# Antibody Fv design against a phosphopantetheine-containing protein from Enterobacterales

Target sequence: MSEVIKSEIYSIVCEMLCDAKDLEPETLSEDLPLKSLKLDSLDYVELMVLVKREFDISLSADMFIEHPDMTLGEMCQMLEALR

Starting heavy (HC) and light (LC) chains, each numbered sequentially: VH: EVQLVESGAEVKKPGASVKVSCKASGYTFTKYFITWVRQAPGQGLEWMGWISADSGITNYAQRLQGRVTMTTDTSTSTAYMELRSLRSDDTAVYYCARGFREYRGTGGVSFDPWGQGTLVTVSS VL: DIQMTQSPSSLSASVGDRVTITCRASQSIFVLLNWYQQKPGKAPKLLISADGSRASGVPSRFSGSGSGTDFTLTISSLQPDDFATYYCQQLFLTYFTFGQGTKLEIK

This is the structural model for those sequences.
Amino acid sequence: MSEVIKSEIYSIVCEMLCDAKDLEPETLSEDLPLKSLKLDSLDYVELMVLVKREFDISLSADMFIEHPDMTLGEMCQMLEALR
Amino acid sequence: EVQLVESGAEVKKPGASVKVSCKASGYTFTKYFITWVRQAPGQGLEWMGWISADSGITNYAQRLQGRVTMTTDTSTSTAYMELRSLRSDDTAVYYCARGFREYRGTGGVSFDPWGQGTLVTVSS
Amino acid sequence: DIQMTQSPSSLSASVGDRVTITCRASQSIFVLLNWYQQKPGKAPKLLISADGSRASGVPSRFSGSGSGTDFTLTISSLQPDDFATYYCQQLFLTYFTFGQGTKLEIK
Repeated sequence: MSEVIKSEIYSIVCEMLCDAKDLEPETLSEDLPLKSLKLDSLDYVELMVLVKREFDISLSADMFIEHPDMTLGEMCQMLEALR
Repeated sequence: EVQLVESGAEVKKPGASVKVSCKASGYTFTKYFITWVRQAPGQGLEWMGWISADSGITNYAQRLQGRVTMTTDTSTSTAYMELRSLRSDDTAVYYCARGFREYRGTGGVSFDPWGQGTLVTVSS
Repeated sequence: DIQMTQSPSSLSASVGDRVTITCRASQSIFVLLNWYQQKPGKAPKLLISADGSRASGVPSRFSGSGSGTDFTLTISSLQPDDFATYYCQQLFLTYFTFGQGTKLEIK
């Protein structure tokens, strides 16, 4: 089991995604490509606000431009490194 | 009626700062972001950034990073935009607009309504 | 930043004409695109929201269409009140970018 699944960042991000996209928690995994969630601009803004508020992380939209095939786990690992 | 009313026109010298206010009424101020857009004479619209009225979190256009500060005062339902180190090419009308909703499920992604605009003239 | 290119930059037309204005994004990441109308000396007004709906008070002769990188604003029968400058706005991730505008003038 990957260390990222146990992280507070992963837990809170997954909660936001489930609420935003009306998903069950079982549909999310660390290997899930973010692009498969079909996030729109409001979802990205909400994520940016969430990680700043909860973890004081300044998330740049450039992360998503530079890593278009990034998985949910990979994103959370990158966020953890930015704490 | 939802309204955004901006502060009056300003004349500034290069190197100065300007702070434009935007007073909101007719809606719950903390439910929407505030966005700022400027328009130089004879030019198109340039997005400057947005601010979450609820959390104070901001996102600025890259060209303005380091020179712009956006804030809100939720007790007065007022947003502020400060632009520092003014140059002559900062001469423009500065608009505030109600942006997208803080909470969405209805897809409020457009800027509506807009303030009346604040002319800022930067001249020697 | 994403580049938005509007075509044409200006257009002369007569009352009653069908008018088409296009907006092309440099990337196809989002389908969220708004249209605004601006008259001289006035703030822009929302015309068409990203979900394709017209803003309050916008006549049915205005419609928006498109997806991917190509978006179109259509005025089915031009009226005197429609002579203005039109802007598209693309929402790309957390950045919002306007097209350069299309000035619609009376012929």

All structures and binding effects described here are computed predictions, not measurements.

## 1. LC position 32

Substituting LC leucine 32 to serine gives a better predicted binder, which replaces the starting design as the parent. The CDR-L1 leucine lies against target Asp40 and Ser41, whereas serine makes no lasting contact. The contacts do not explain the gain, though a greasy side chain may be unwelcome beside these polar residues.

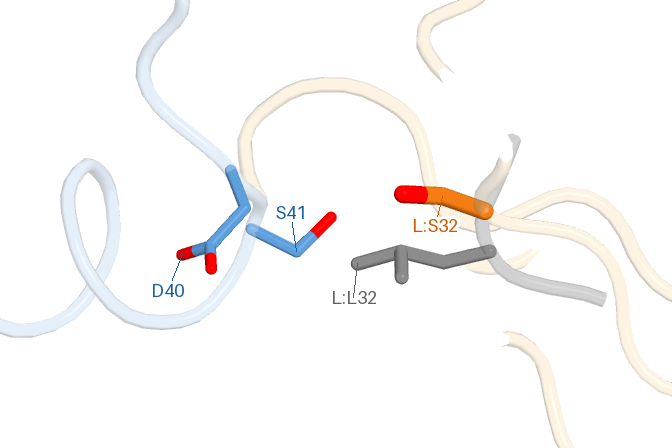
LC leucine 32 to serine near target Asp40 and Ser41, with the old side chain gray, the new one orange and target residues blue. The close-ups each come from a single predicted structure, whose polar contacts are dashed; the description keeps to bonds found in a majority of the models.

## 2. HC 105 and LC 93

With HC glycine 105 to serine and LC leucine 93 to isoleucine, the modelled interaction gets stronger, and both are carried forward. HC Ser105 only grazes target Leu42. In CDR-L3, isoleucine keeps leucine's backbone hydrogen bond to target Ser41 and its packing against Tyr44, Ala61, Phe64 and Ile65. LC Phe30 now reaches target Phe64, while HC Arg104 loses its salt bridge to target Glu46. Neither substitution can be credited alone.

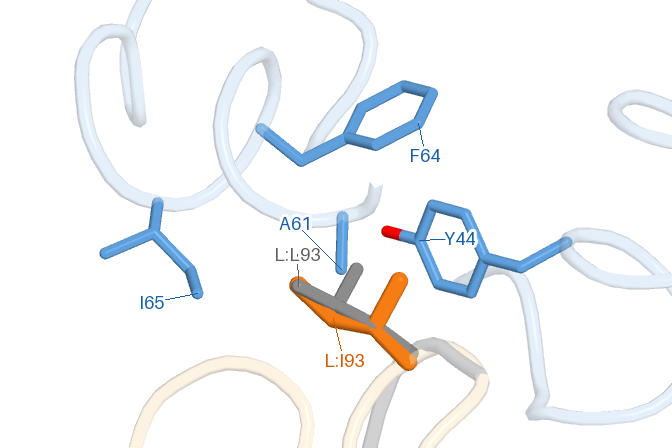
LC leucine 93 to isoleucine among target Tyr44, Ala61, Phe64 and Ile65.

## 3. HC 50 and 57, LC 94

Combining HC tryptophan 50 to phenylalanine, HC isoleucine 57 to tyrosine and LC threonine 94 to leucine underperforms badly in silico, so the parent stays. The original residues together cover target Tyr44, Val45, Met48, Val49 and Lys52 along one helix. The variant cannot be placed reliably, so any disruption of that fit is conjecture.

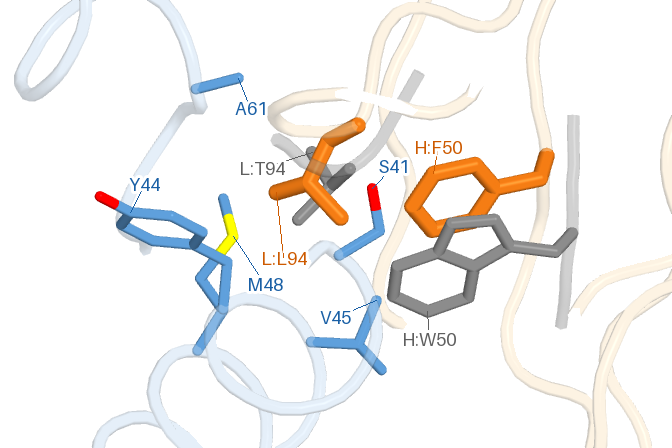
LC threonine 94 to leucine and HC tryptophan 50 to phenylalanine near target Tyr44, Val45 and Met48.

## 4. HC 55, LC 92 and 93

The variant with HC serine 55 to isoleucine, LC phenylalanine 92 to leucine and LC isoleucine 93 to valine outperforms the parent in silico and succeeds it. Where serine only brushes target Val49, HC Ile55 packs against Val49 and Arg53, plausibly burying more nonpolar surface. LC Leu92 still meets target Ile65. The shorter LC Val93 lets go of Ile65 but keeps its other contacts. Their separate contributions are unknown.

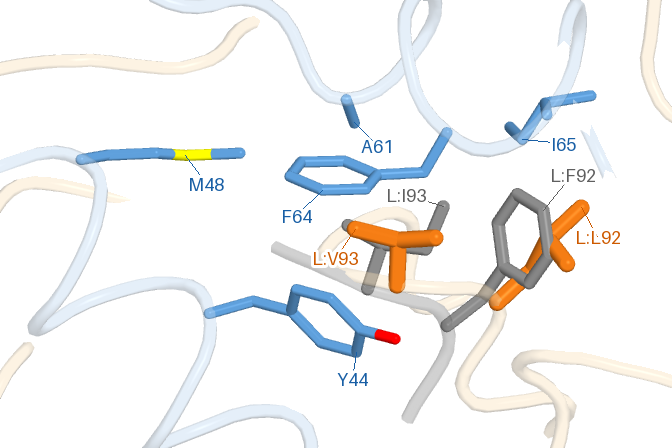
LC isoleucine 93 to valine and phenylalanine 92 to leucine near target Tyr44, Ala61, Phe64 and Ile65.

## 5. LC position 93

Returning LC valine 93 to leucine makes a far poorer predicted binder, and valine is retained. Leucine reaches target Ile65 again, but LC Ile29 loses target Pro68, and LC Phe30 loses both Phe64 and Pro68. Leucine's branch sits farther from the backbone than that of valine or isoleucine, and may push CDR-L1 off the target.

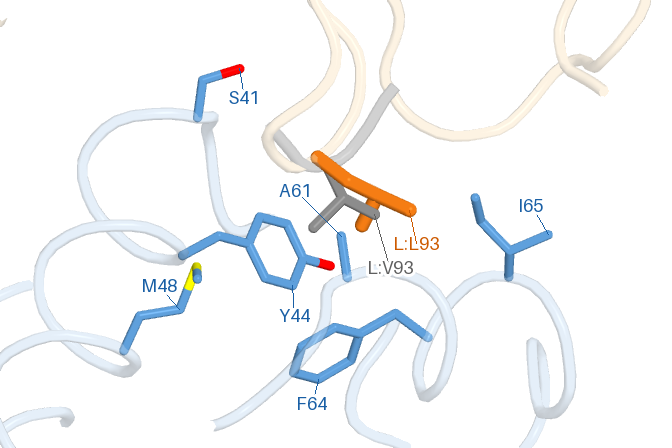
LC valine 93 to leucine among target Ser41, Tyr44, Phe64 and Ile65.

## 6. HC 54 and LC 95

HC aspartate 54 to serine with LC tyrosine 95 to leucine leaves predicted binding about level, and the parent is kept. Serine gives up a salt bridge to target Arg53. Leucine holds target Ala61 and Ile65 but cannot make tyrosine's hydrogen bond to Asp62. New contacts, from HC Tyr32 to target Leu42 and HC Arg101 to target Asp40, may compensate.

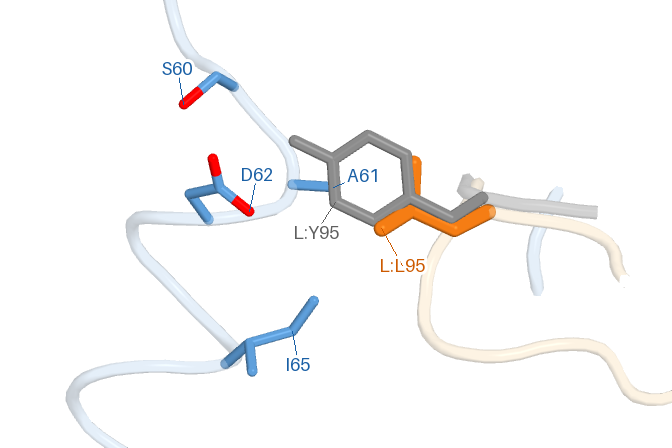
LC tyrosine 95 to leucine beside target Ala61, Asp62 and Ile65.

## 7. HC 104 and 109, LC 29

After HC arginine 104 to histidine, HC valine 109 to aspartate and LC isoleucine 29 to valine, the modelled interaction gets much weaker, and none is kept. HC His104 trades a hydrogen bond to the target Asp19 backbone for one to Asp43. HC Asp109 loses valine's packing on target Asp40, Ser41 and Leu42, and its charge may be repelled by this acidic patch. LC Val29 falls short of target Pro68.

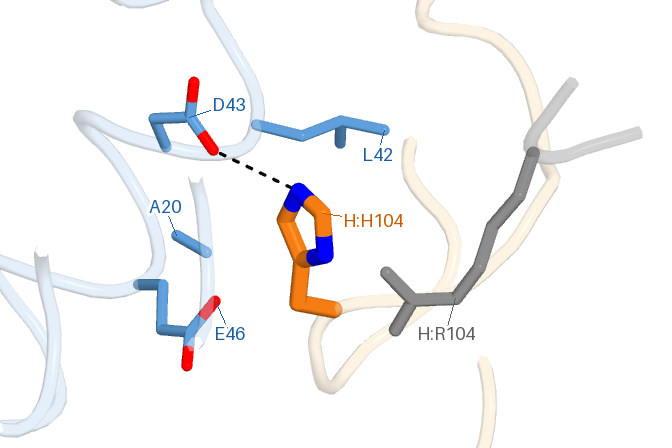
HC arginine 104 to histidine near target Asp43 and Glu46, with the old binder laid onto the new pose.

## 8. LC position 30

On its own, LC phenylalanine 30 to valine underperforms in silico, so phenylalanine stays. The ring rests against target Lys35, Phe64 and Pro68, while valine holds none of them, and neighboring LC Ile29 also loses Pro68. The ring's reach probably helps anchor CDR-L1.

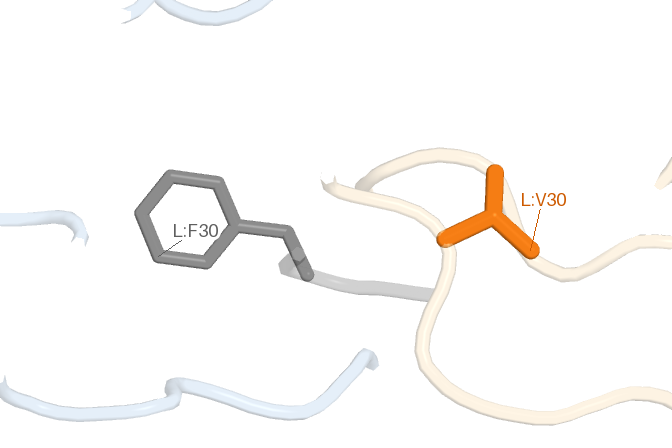
LC phenylalanine 30 to valine, with the old binder laid onto the new pose and no target residue close enough to draw.

## 9. HC 104, LC 91 and 94

HC arginine 104 to tyrosine, LC leucine 91 to glutamine and LC threonine 94 to alanine together yield a much poorer predicted binder, which is set aside. LC Gln91 gains a hydrogen bond to target Ser41, but HC Tyr104 loses the one to target Asp19. LC Ala94 largely gives up threonine's packing on target Tyr44, Val45 and Met48. The losses appear to outweigh the new bond.

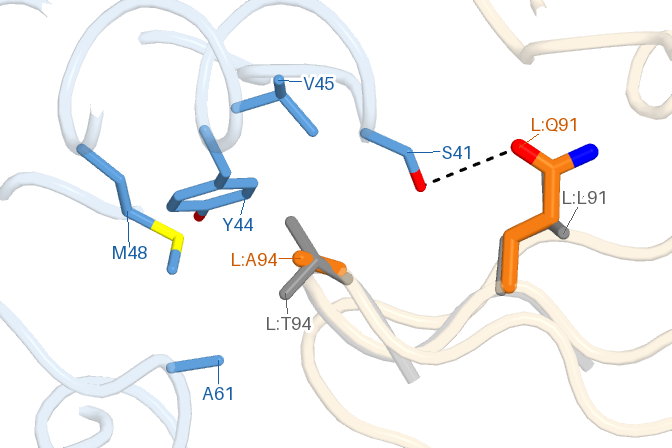
LC threonine 94 to alanine and leucine 91 to glutamine near target Ser41, Tyr44, Val45 and Met48.

## 10. HC 57 and 107, LC 91

A variant carrying HC isoleucine 57 to phenylalanine, HC glycine 107 to aspartate and LC leucine 91 to phenylalanine heavily underperforms in silico and is dropped. Its position on the target is too uncertain to read contacts. In the parent, HC Ile57 meets target Val49 and Lys52, HC Gly107 skims target Asp40, and LC Leu91 skims target Ser41. Added bulk or repulsion between aspartates could be responsible.

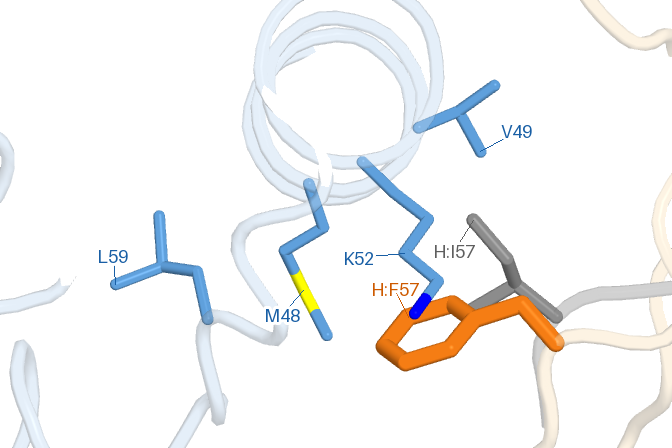
HC isoleucine 57 to phenylalanine near target Met48, Val49 and Lys52.

## 11. HC 101, LC 30 and 95

With HC arginine 101 to leucine, LC phenylalanine 30 to glutamine and LC tyrosine 95 to tryptophan, the modelled interaction gets far weaker, and the parent stands. Uncharged leucine forfeits salt bridges to target Asp40 and Asp43. Glutamine loses the ring's packing and merely brushes target Leu39. Tryptophan still covers target Ala61, Asp62 and Ile65, but without the hydrogen bond. Any of these losses could contribute.

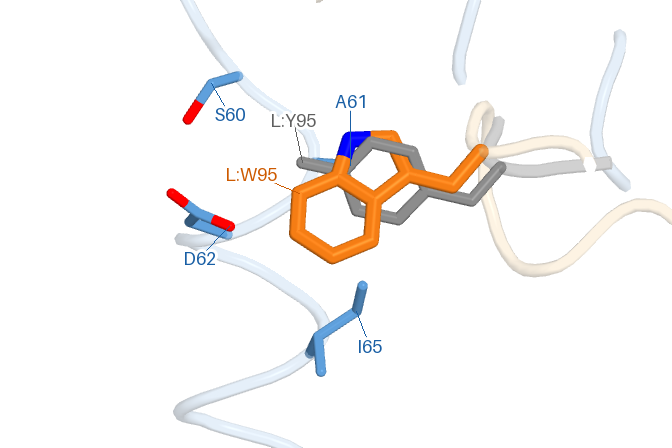
LC tyrosine 95 to tryptophan beside target Ala61, Asp62 and Ile65.

## 12. HC 57, LC 30 and 91

HC isoleucine 57 to valine, LC phenylalanine 30 to tryptophan and LC leucine 91 to threonine make a poorer predicted binder and are not adopted. Valine keeps target Val49 and Lys52, and threonine, like leucine, hardly meets target Ser41. Tryptophan adds target Leu34 and Tyr44 but loses Phe64, while LC Thr94 slips off target Met48. These mixed changes give no clear cause.

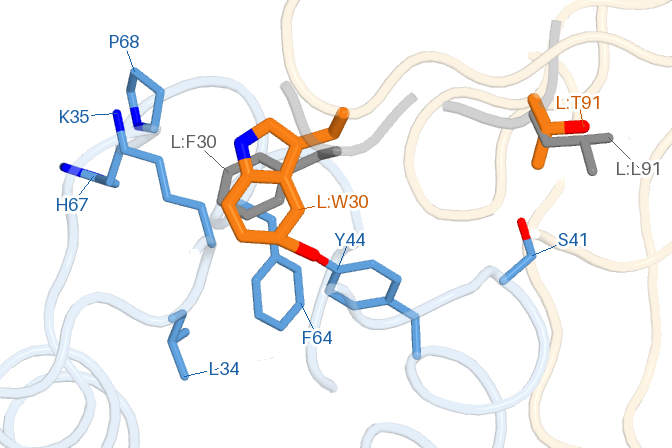
LC phenylalanine 30 to tryptophan and leucine 91 to threonine near target Leu34, Lys35, Ser41, Tyr44 and Pro68.

## 13. HC 52, LC 29 and 31

Together, HC serine 52 to aspartate, LC isoleucine 29 to aspartate and LC valine 31 to isoleucine outperform the parent in silico, and all are carried forward. HC Asp52 sits more firmly against target Val49. LC Asp29 swaps packing on target Pro68 for a salt bridge to Lys35, while LC 31 remains out of contact. HC Arg104 also regains its salt bridge to target Glu46. Better charge pairing is a plausible explanation, though no substitution is isolated.

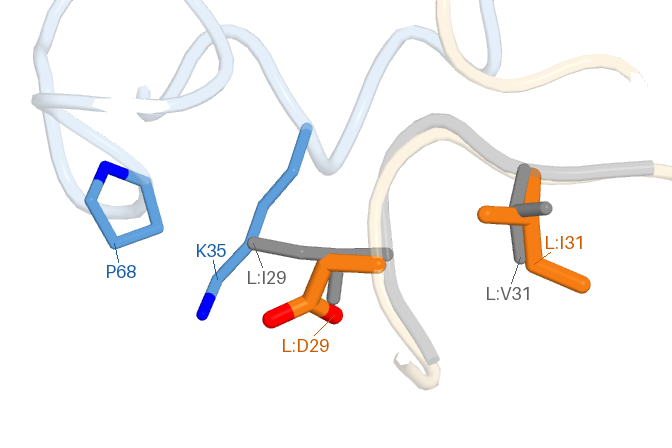
LC isoleucine 29 to aspartate and valine 31 to isoleucine near target Lys35 and Pro68.

## 14. HC 109, LC 30 and 92

Substituting HC valine 109 to methionine, LC phenylalanine 30 to methionine and LC leucine 92 to phenylalanine gives a far poorer predicted binder, leaving the parent in place. HC Met109 only grazes target Ser41 and Val45, and HC Arg101 loses its salt bridge to target Asp40. LC Met30 releases target Lys35 and Pro68, while LC Phe92 keeps target Ile65. Flexible methionine may fit less snugly than the side chains it replaces.

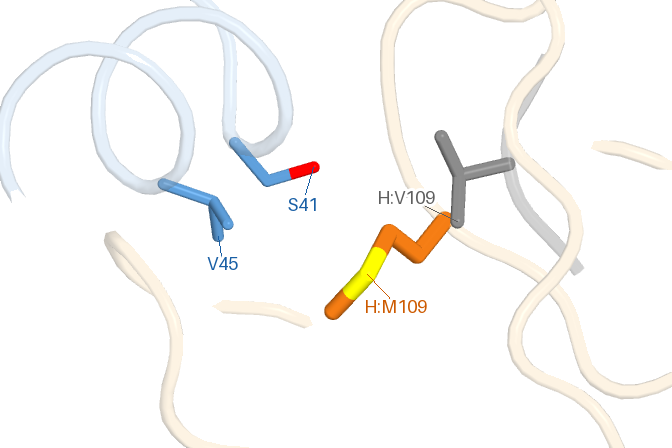
HC valine 109 to methionine near target Ser41 and Val45, with the old binder laid onto the new pose.

## 15. HC 32 and 101, LC 30

The modelled interaction gets much weaker with HC tyrosine 32 to tryptophan, HC arginine 101 to tyrosine and LC phenylalanine 30 to tryptophan, so none is kept. HC Trp32 loses target Leu42. HC Tyr101 keeps Leu42 but cannot form the salt bridges to target Asp40 and Asp43. LC Trp30 adds target Tyr44 and Phe64, apparently too little to offset the losses.

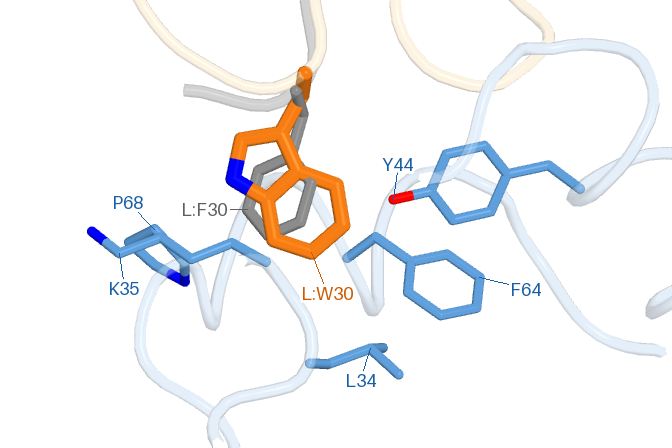
LC phenylalanine 30 to tryptophan among target Lys35, Tyr44, Phe64 and Pro68.

## 16. HC 108, LC 30 and 93

HC glycine 108 to leucine, LC phenylalanine 30 to proline and LC valine 93 to proline underperform severely in silico, and the parent remains. No dependable binding geometry emerges. Leucine adds bulk beside target Asp40, and the prolines may distort CDR-L1 and CDR-L3, including the backbone that bonds to target Ser41.

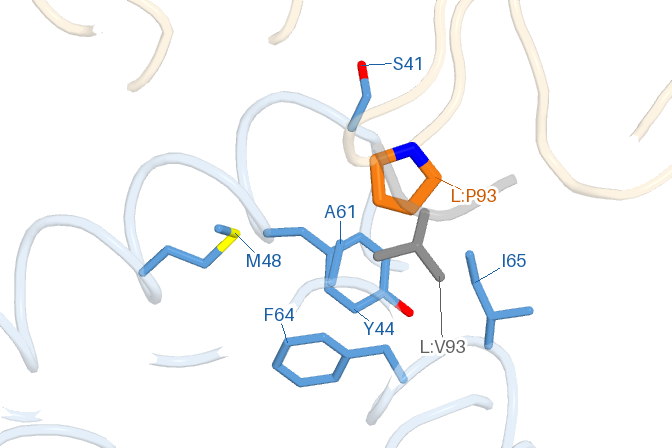
LC valine 93 to proline near target Ser41, Tyr44, Phe64 and Ile65.

## Final design

Variant 13 is the best overall, a far better predicted binder than the start, with a confidently modelled interface. It carries HC Asp52, Ile55 and Ser105, and LC Asp29, Ile31, Ser32, Leu92 and Val93.

Final sequences: VH: EVQLVESGAEVKKPGASVKVSCKASGYTFTKYFITWVRQAPGQGLEWMGWIDADIGITNYAQRLQGRVTMTTDTSTSTAYMELRSLRSDDTAVYYCARGFREYRSTGGVSFDPWGQGTLVTVSS VL: DIQMTQSPSSLSASVGDRVTITCRASQSDFISLNWYQQKPGKAPKLLISADGSRASGVPSRFSGSGSGTDFTLTISSLQPDDFATYYCQQLLVTYFTFGQGTKLEIK

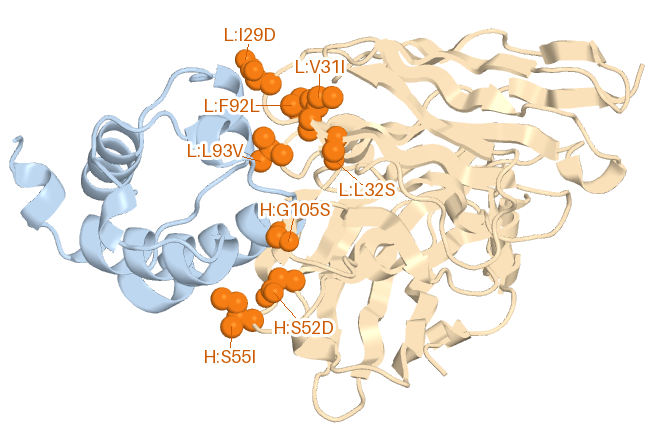
The final complex, with the target pale blue, the binder pale orange and side chains that differ from the start as orange spheres.

## What the target wants

The predictions favor nonpolar cover for target Leu42, Val45, Met48 and Val49, supplied by aromatic HC Tyr32, Phe33 and Trp50 and branched HC Ile55, Ile57 and Val109. The patch at target Tyr44, Ala61, Phe64 and Ile65 suits a compact valine at LC 93, its backbone bonded to target Ser41, flanked by LC Leu92 and Tyr95. Phenylalanine at LC 30 covers target Lys35 and Pro68.

They also favor complementary charge: HC Arg101 and Arg104 facing target Asp40, Asp43 and Glu46, and LC Asp29 facing target Lys35. HC Asp54 pairs with target Arg53, although that bridge and the LC Tyr95 hydrogen bond appear dispensable.

The clearest choices to avoid, from single substitutions, are leucine at LC 32 or 93 and valine at LC 30. Combined variants argue more tentatively against removing either CDR-H3 arginine, adding acids near target Asp40, putting rings at HC 57, replacing LC Thr94 or HC Val109, and placing prolines in the contacting LC loops.